# Recognition of SigW by a helical minibinder

The target is SigW from Planctomycetota, an ECF sigma factor, one of the proteins that direct bacterial RNA polymerase to promoters.

Target sequence: MEDSQLVQLVLAAQGGDRDAFGSLVVQFESTVYAIVMKRLRNHAEASEVTQDVFIQAMRKLSQLNAPERFGGWLRQIAVRMSINRAVRRPNECIQSPDTFVVLDDEPENPLDKLLESERATELRGRLEQLGEVDRETLISFYFKGQSLKEMSHEFDRPIGTIKRRLHTARNRLREALLDLQSV

Starting binder, 63 residues: DDDDDEEDEELDEEIKEFMAKFIPKFRKVYGKYIPGIEEFSDEEVEDAIIKAVLQRFGGYFPQ

A model of the two together, with the target as the first chain:
């Protein structure tokens, strides 16, 4: 697809033209699938996440200020959603006996193994001390994939405040992990 | 723009050094569940760490 055709499709889709968005899906579906499949290495999951990537892209298309960046922007969504799915696997394997990746002799959650069981309980206590604002900020950015501008609108705060909140929340979480590390 | 800023910068560097050591440990433990994790960038692994911690201990599951 030529760059001028891409820009025209994106602009039309931003204006609500669903046929234009459908053309973008046709153009990029295999690229998104490859990105997702590289990380998930499971065809059924990759197909499902690929569909979810385009649903999310459609909902967020208005935040794309430079239509020519659509391909890179879409790839970022694909990577983020692939990681979201990959991180859920340990919990889903425990709850889904037909698709076990988890070994019988391992702890139920590999994060508990990484942190040792006693430390995991201590980390939970420290994370409970994070304010609601810190948790909501991290969830919006990492799981929902919201831009700083979207977060600024949703939380009704200046972008500078959102940036500071994100930085603080990230460091508080990292510090909690650091404090649990053995000397 | 004083002692507080300097303390924040020192904490940021200690956290950065910790994360650089924690990332390889995460790859090793999670490799059984995420076979492609060796091909993740360090930034992608850090995103995964944050998400795993929030999912496990923050009482939140992705929707």
């Amino acid at each position: 697809m030529e760059d001028s055709q891409l820009v025209q499709l994106v602009l039309a889709a931003q204006g609500g033209d669903r046929d234009a968005f459908g053309s973008l899906v046709v153009q990029f579906e295999s690229t998104v699938y490859a990105i997702v499949m590289k990380r998930l290495r499971n065809h059924a999951e990759a197909s499902e996440v690929t569909q979810d990537v385009f649903i999310q892209a459609m909902r967020k298309l208005s935040q794309l200020n430079a239509p020519e960046r659509f391909g890179g922007w879409l790839r970022q969504i694909a990577v983020r959603m692939s990681i979201n799915r990959a991180v859920r696997r340990p919990n889903e394997c425990i709850q889904s006996p037909d698709t076990f990746v988890v070994l019988d002799d391992e702890p139920e959650n590999p994060l508990d193994k990484l942190l040792e069981s006693e430390r995991a309980t201590e980390l939970r206590g420290r994370l409970e001390q994070l304010g609601e604002v810190d948790r909501e900020t991290l969830i919006s950015f990492y799981f929902k994939g919201q831009s700083l501008k979207e977060m600024s609108h949703e939380f009704d705060r200046p972008i500078g405040t959102i940036k500071r909140r994100l930085h603080t929340a990230r460091n508080r979480l990292r510090e909690a992990l650091l404090d649990l590390q053995s000397v | 723009d004083d002692d507080d800023d300097e303390e924040d910068e020192e904490l940021d560097e200690e956290i950065k050094e910790f994360m650089a050591k924690f990332i390889p440990k995460f790859r090793k433990v999670y490799g059984k569940y995420i076979p492609g994790i060796e091909e993740f960038s360090d930034e992608e692994v850090e995103d995964a760490i944050i998400k795993a911690v929030l999912q496990r201990f923050g009482g939140y599951f992705p929707q």

The site is mostly helical. It offers nonpolar surfaces around I83, L111, F143 and L177, interspersed with charged residues such as R39, D112 and R174. The binder meets it with two helices and their adjoining loops.

All structures and binding effects here come from computation, not measurement. Each mutant is made from, and compared with, the best design so far, called the reference. Swapped residues belong to the binder, and the partners they touch belong to the target.

## F22L, V53Y and F57S

In helix 1, F22 rests on L114 and L115. In helix 2, V53 touches L111, L127, L173 and L177, while F57 lies among L111, L115, A120, L123, R124 and L127. Relative to the reference, the swaps are predicted to weaken the association.

L22 and S57 scarcely reach the target, and Y53 loses L173 and L177. Lost nonpolar packing is the likely cause, though no swap is isolated.

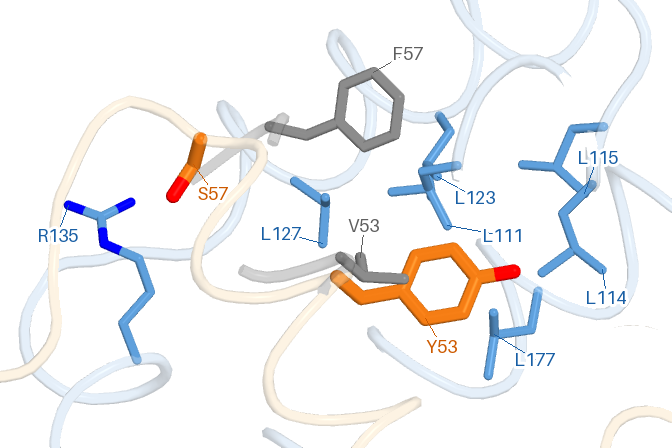
V53Y and F57S near target L111, L127 and R135, with old side chains gray, new ones orange and target residues blue. In every panel, a dashed line is a polar contact in that particular model; a bond that most other predictions lack is treated as absent in the text.

## E46W, K51Y and Q55A

Along helix 2, E46 forms a salt bridge with R174, K51 hydrogen-bonds to N84 beside Y142 and F143, and Q55 grazes V87 and R88. The mutant complex is expected to be looser than the reference.

The model cannot place this binder reliably, so contacts offer no explanation.

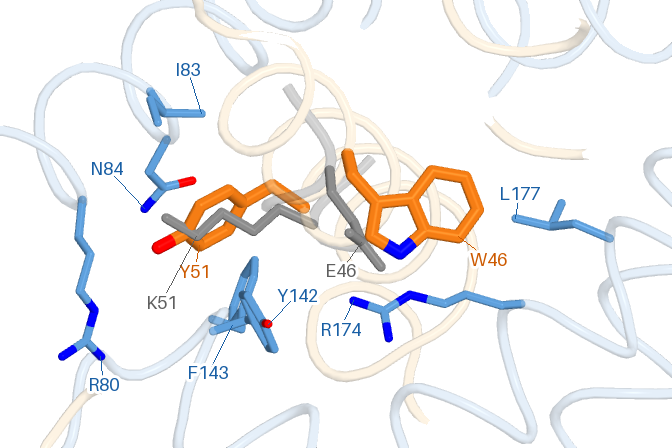
K51Y and E46W, with target N84, Y142, F143 and R174.

## G36A, Q55M and F57Y

G36, in the connecting loop, only brushes K38, R39 and R41. Q55 is similarly peripheral, whereas F57 sits in the leucine-rich patch around L111. This mutant is predicted to bind far more tightly and becomes the reference.

A36 meets R39 and R41, and M55 lies against V87, R88 and F143. Y57 keeps most of the old ring's contacts and adds hydrogen bonds to the side chain and backbone of D112. Extra packing and a well-partnered hydroxyl plausibly account for the gain.

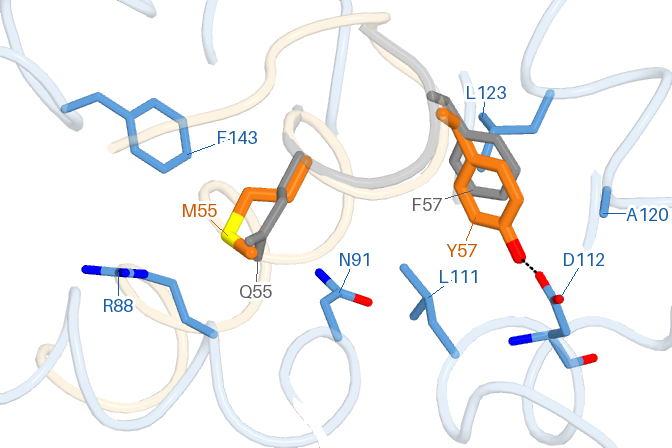
F57Y and Q55M, with target R88, L111, D112 and F143.

## F18L, F26Y and A52V

In helix 1, F18 covers L177, L178 and Q181, and F26 touches L114. A52 in helix 2 just reaches V87 and L111. These swaps greatly weaken predicted binding.

L18 retains only L178, and Y26 draws away from L114, although V52 now presses on V87 and L111. The added contact on helix 2 apparently cannot repay the losses on helix 1.

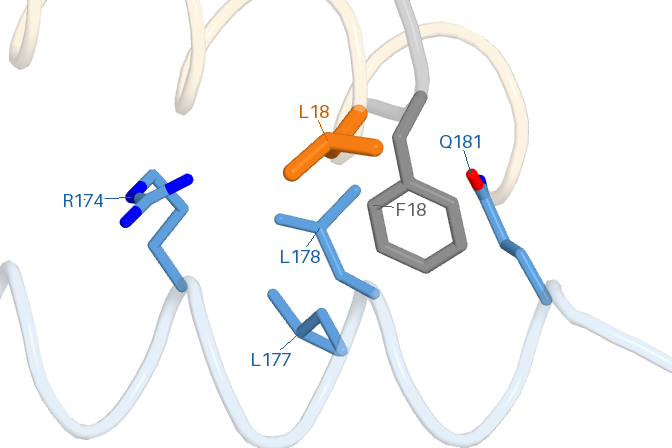
F18L beside target L177, L178 and Q181.

## K32H, A36D and K51L

K32 in helix 1 touches V101 and pairs with E106. A36 rests on R39 and R41, and K51 hydrogen-bonds to N84 and the R80 backbone while touching Y142 and F143. Against the reference, the modelled association is much weaker.

H32 has no lasting partner. D36 gains a salt bridge to R41 but leaves R39, and L51 gains V87 but gives up Y142 and the hydrogen bonds. Any of these losses could contribute.

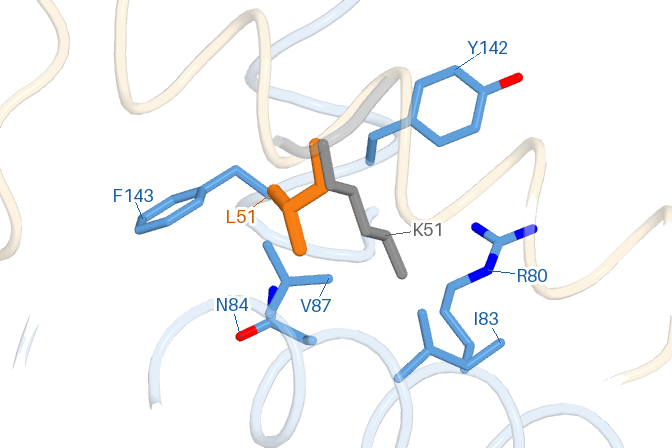
K51L among target R80, N84, V87, Y142 and F143.

## E14R, I15T and Y33E

All three positions lie in helix 1. E14 touches L178, I15 touches N171 and R174, and Y33 lies on P90 and P110 with a backbone hydrogen bond to R89. The resulting complex is predicted to be looser than the reference.

R14 pairs with E175 and T15 hydrogen-bonds to R174, but E33 keeps only P110. Aromatic rings stack well on prolines, so losing the tyrosine may outweigh the new polar contacts.

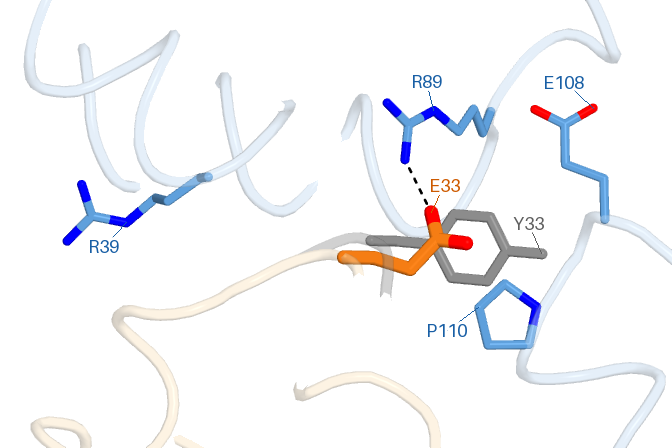
Y33E near target R89 and P110, with the old binder laid onto the new pose.

## M55Q, R56Y and Y57F

M55 lies on V87, R88 and F143. R56 forms a salt bridge with D112, close to the like-charged R124, and Y57 hydrogen-bonds to D112. The mutant is computed to bind less tightly than the reference.

Q55 keeps the same neighbors, and Y56 trades the salt bridge for a hydrogen bond. F57 loses D112, L111 and L115. A poorer hold around target D112 is a reasonable explanation.

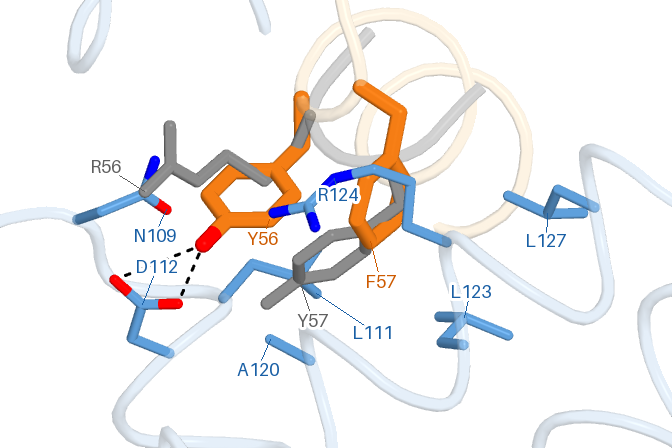
Y57F and R56Y around target L111, D112 and R124.

## F40W and K51M

In the reference, loop residue F40 touches only R39, while K51 donates its hydrogen bonds to R80 and N84. The two swaps strengthen predicted binding, and this mutant becomes the reference.

W40 spans R39, I83 and A86. M51 forgoes the hydrogen bonds but keeps N84, Y142 and F143 as neighbors and adds I83. Together they probably cover this nonpolar surface better. Unlike the earlier leucine, unbranched methionine preserves contact with Y142.

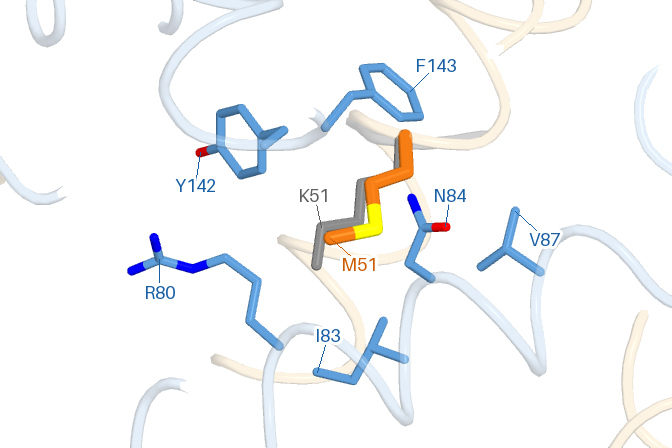
K51M among target I83, N84, Y142 and F143.

## D2E, F22L and M55Q

D2, near the N terminus, grazes K163. F22 touches L114, L115 and Q181, and M55 touches V87, R88 and F143. The swaps leave the predicted association about the same, so the reference stays.

E2 has no stable partner, and L22 holds only L114. Q55 loses V87 but hydrogen-bonds to N84, which may offset the reduced packing.

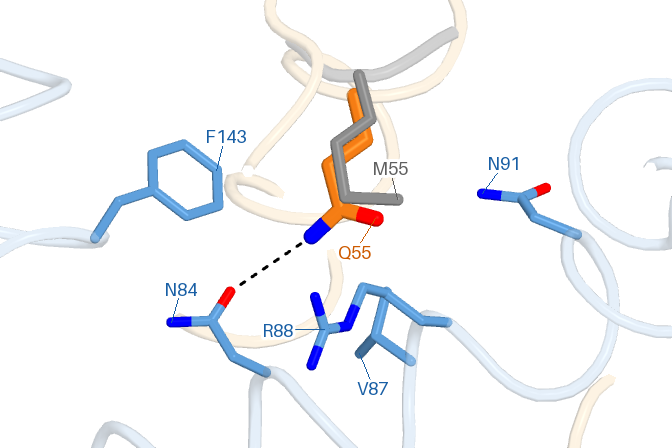
M55Q near target N84, V87, R88 and F143.

## F18P and E44V

F18 covers L177, L178 and Q181. E44, in helix 2, pairs with R39 and touches V79 and I83. The mutant complex is expected to be looser than the reference.

P18 keeps only L178, and V44 only I83. Beyond the lost ring and salt bridge, proline may disturb helix 1, since it lacks a backbone hydrogen-bond donor.

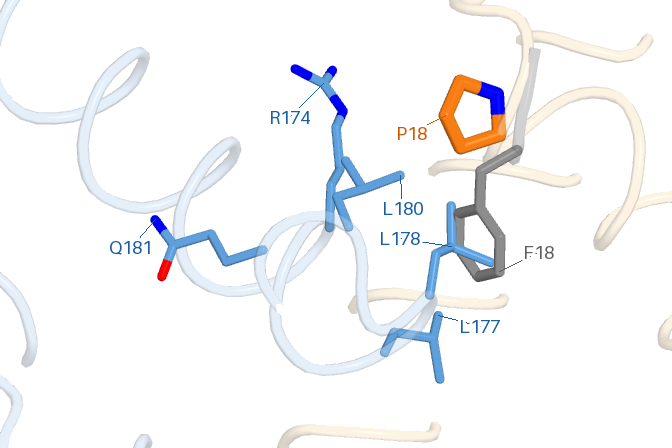
F18P beside target L177, L178 and Q181.

## D1T, F18T and A48V

Terminal D1 has no lasting contact, F18 occupies the patch around L177, and A48 in helix 2 brushes I83 and V87. This mutant is predicted to bind less tightly than the reference.

T1 stays free and V48 settles against V87, but T18 reaches only L178. Leucine, proline and threonine at position 18 all lose L177 and Q181, suggesting that the ring's reach matters.

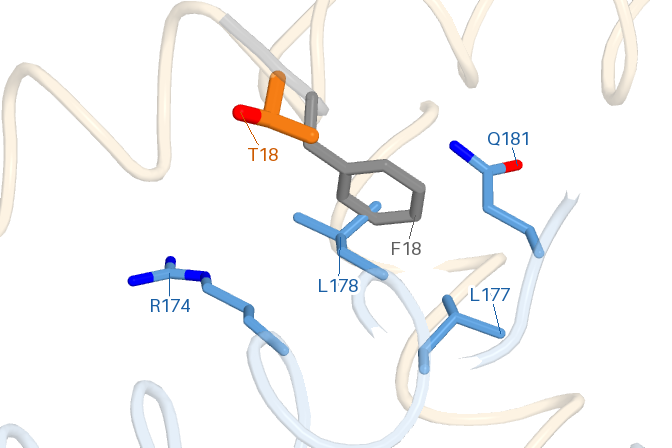
F18T beside target L177, L178 and Q181.

## F22V, V29Y and A52L

F22 touches L114, L115 and Q181. Farther along helix 1, V29 rests on P110 and L114, while A52 in helix 2 skims V87 and L111. The swaps sharply weaken computed binding.

V22 loses steady contact, although Y29 adds K113 and L52 meets V87. Valine may be too short to do what leucine still manages at position 22, and the two enlarged side chains could also disturb the fit.

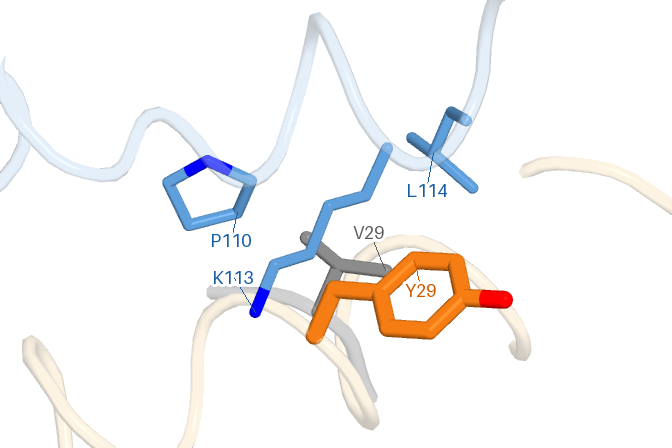
V29Y against target P110, K113 and L114.

## F22Y and W40E

F22 faces L114, L115 and Q181, and W40 spans R39, I83 and A86. Relative to the reference, the predicted association is far weaker.

No dependable bound structure emerges. A hydroxyl among leucines or a carboxylate beside I83 could be costly to bury, but this is conjecture.

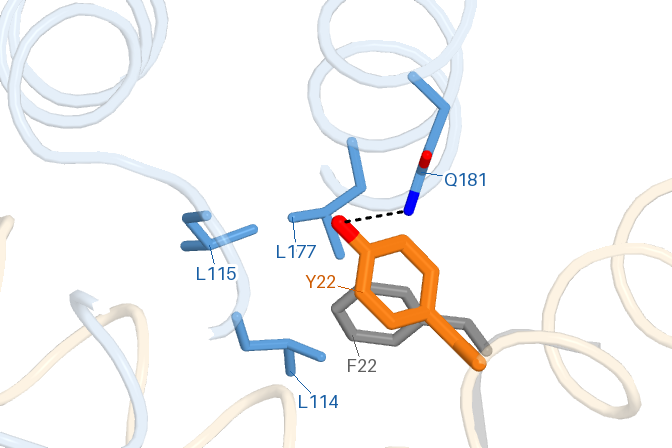
F22Y, with target L114, L115, L177 and Q181.

## I15K, K32M and E46L

I15 touches R174 and E175, K32 has no steady partner in this reference, and E46 pairs with R174. The modelled complex is about as tight as the reference, which is retained.

K15 only grazes R174, and neither M32 nor L46 engages the target. Binder E9 forms a new salt bridge with R174, perhaps replacing the lost one.

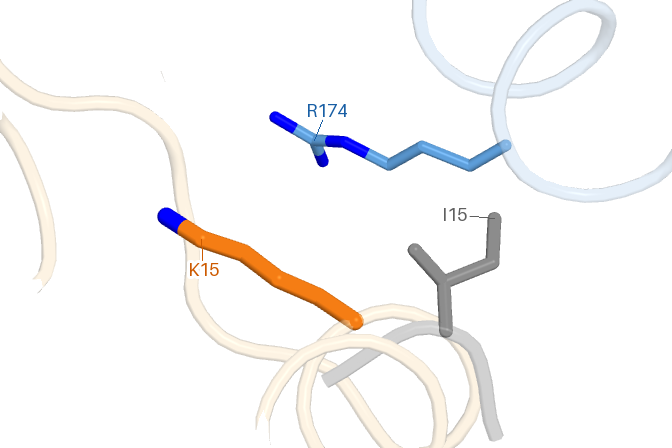
I15K near target R174, with the old binder laid onto the new pose.

## I15L, G31A and A36G

I15 rests on R174 and E175, G31 in helix 1 has no stable contact, and A36 touches R39 and R41. The mutant is predicted to bind about as tightly as the reference and is not carried forward.

L15 adds N171 and L178, A31 remains unengaged, and G36 merely brushes R41. The gain and loss may cancel, or both may be minor.

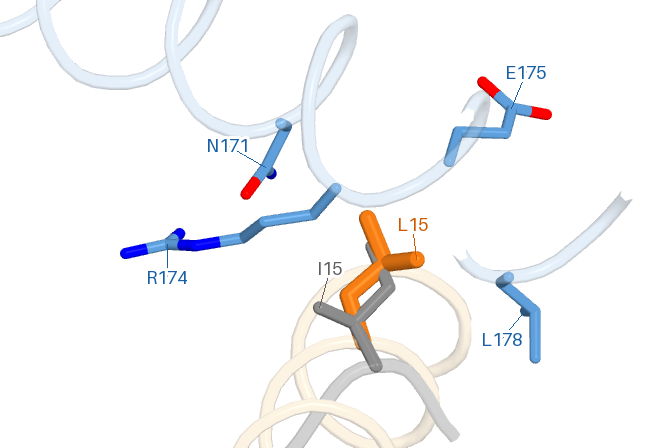
I15L among target N171, R174, E175 and L178.

## What SigW asks of a binder

The best design is the F40W and K51M mutant, which also inherits G36A, Q55M and F57Y. It is predicted to bind far more tightly than the starting binder, through a confidently modelled interface.

Final sequence: DDDDDEEDEELDEEIKEFMAKFIPKFRKVYGKYIPAIEEWSDEEVEDAIIMAVLMRYGGYFPQ

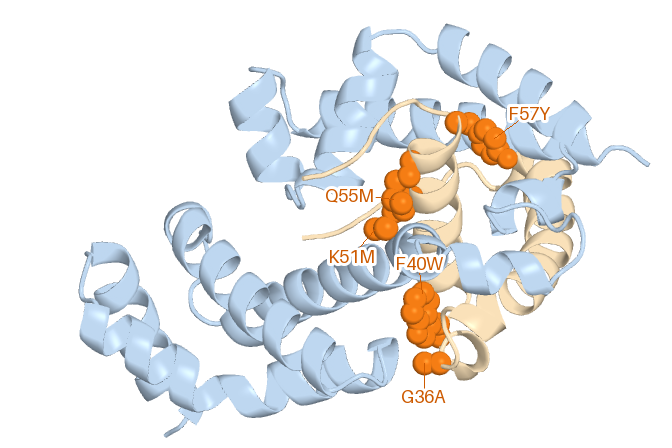
The final complex, with the target pale blue, the binder pale orange and side chains that differ from the start as orange spheres.

The predictions favor large side chains on the target's nonpolar patches: binder F18 against L177 and L178, Y33 against P90 and P110, and W40 with a flexible M51 around I83. At position 57 they favor tyrosine, whose ring meets leucines while its hydroxyl can reach D112. Position 22 appears to need a sizable hydrophobic residue facing L114. Binder I50, V53 and L54 complete the nonpolar face around target L173.

Binder positions 15, 32, 36, 46 and 55 appear more permissive, since each changes in a mutant with little predicted effect. Because the swaps always come in groups, these individual preferences remain inferences.

The predictions argue against shrinking the aromatic anchors or replacing them with acidic residues, and both mutants that enlarge A52 fare badly. A new salt bridge or extra contact elsewhere should not be expected to repay the loss of central packing.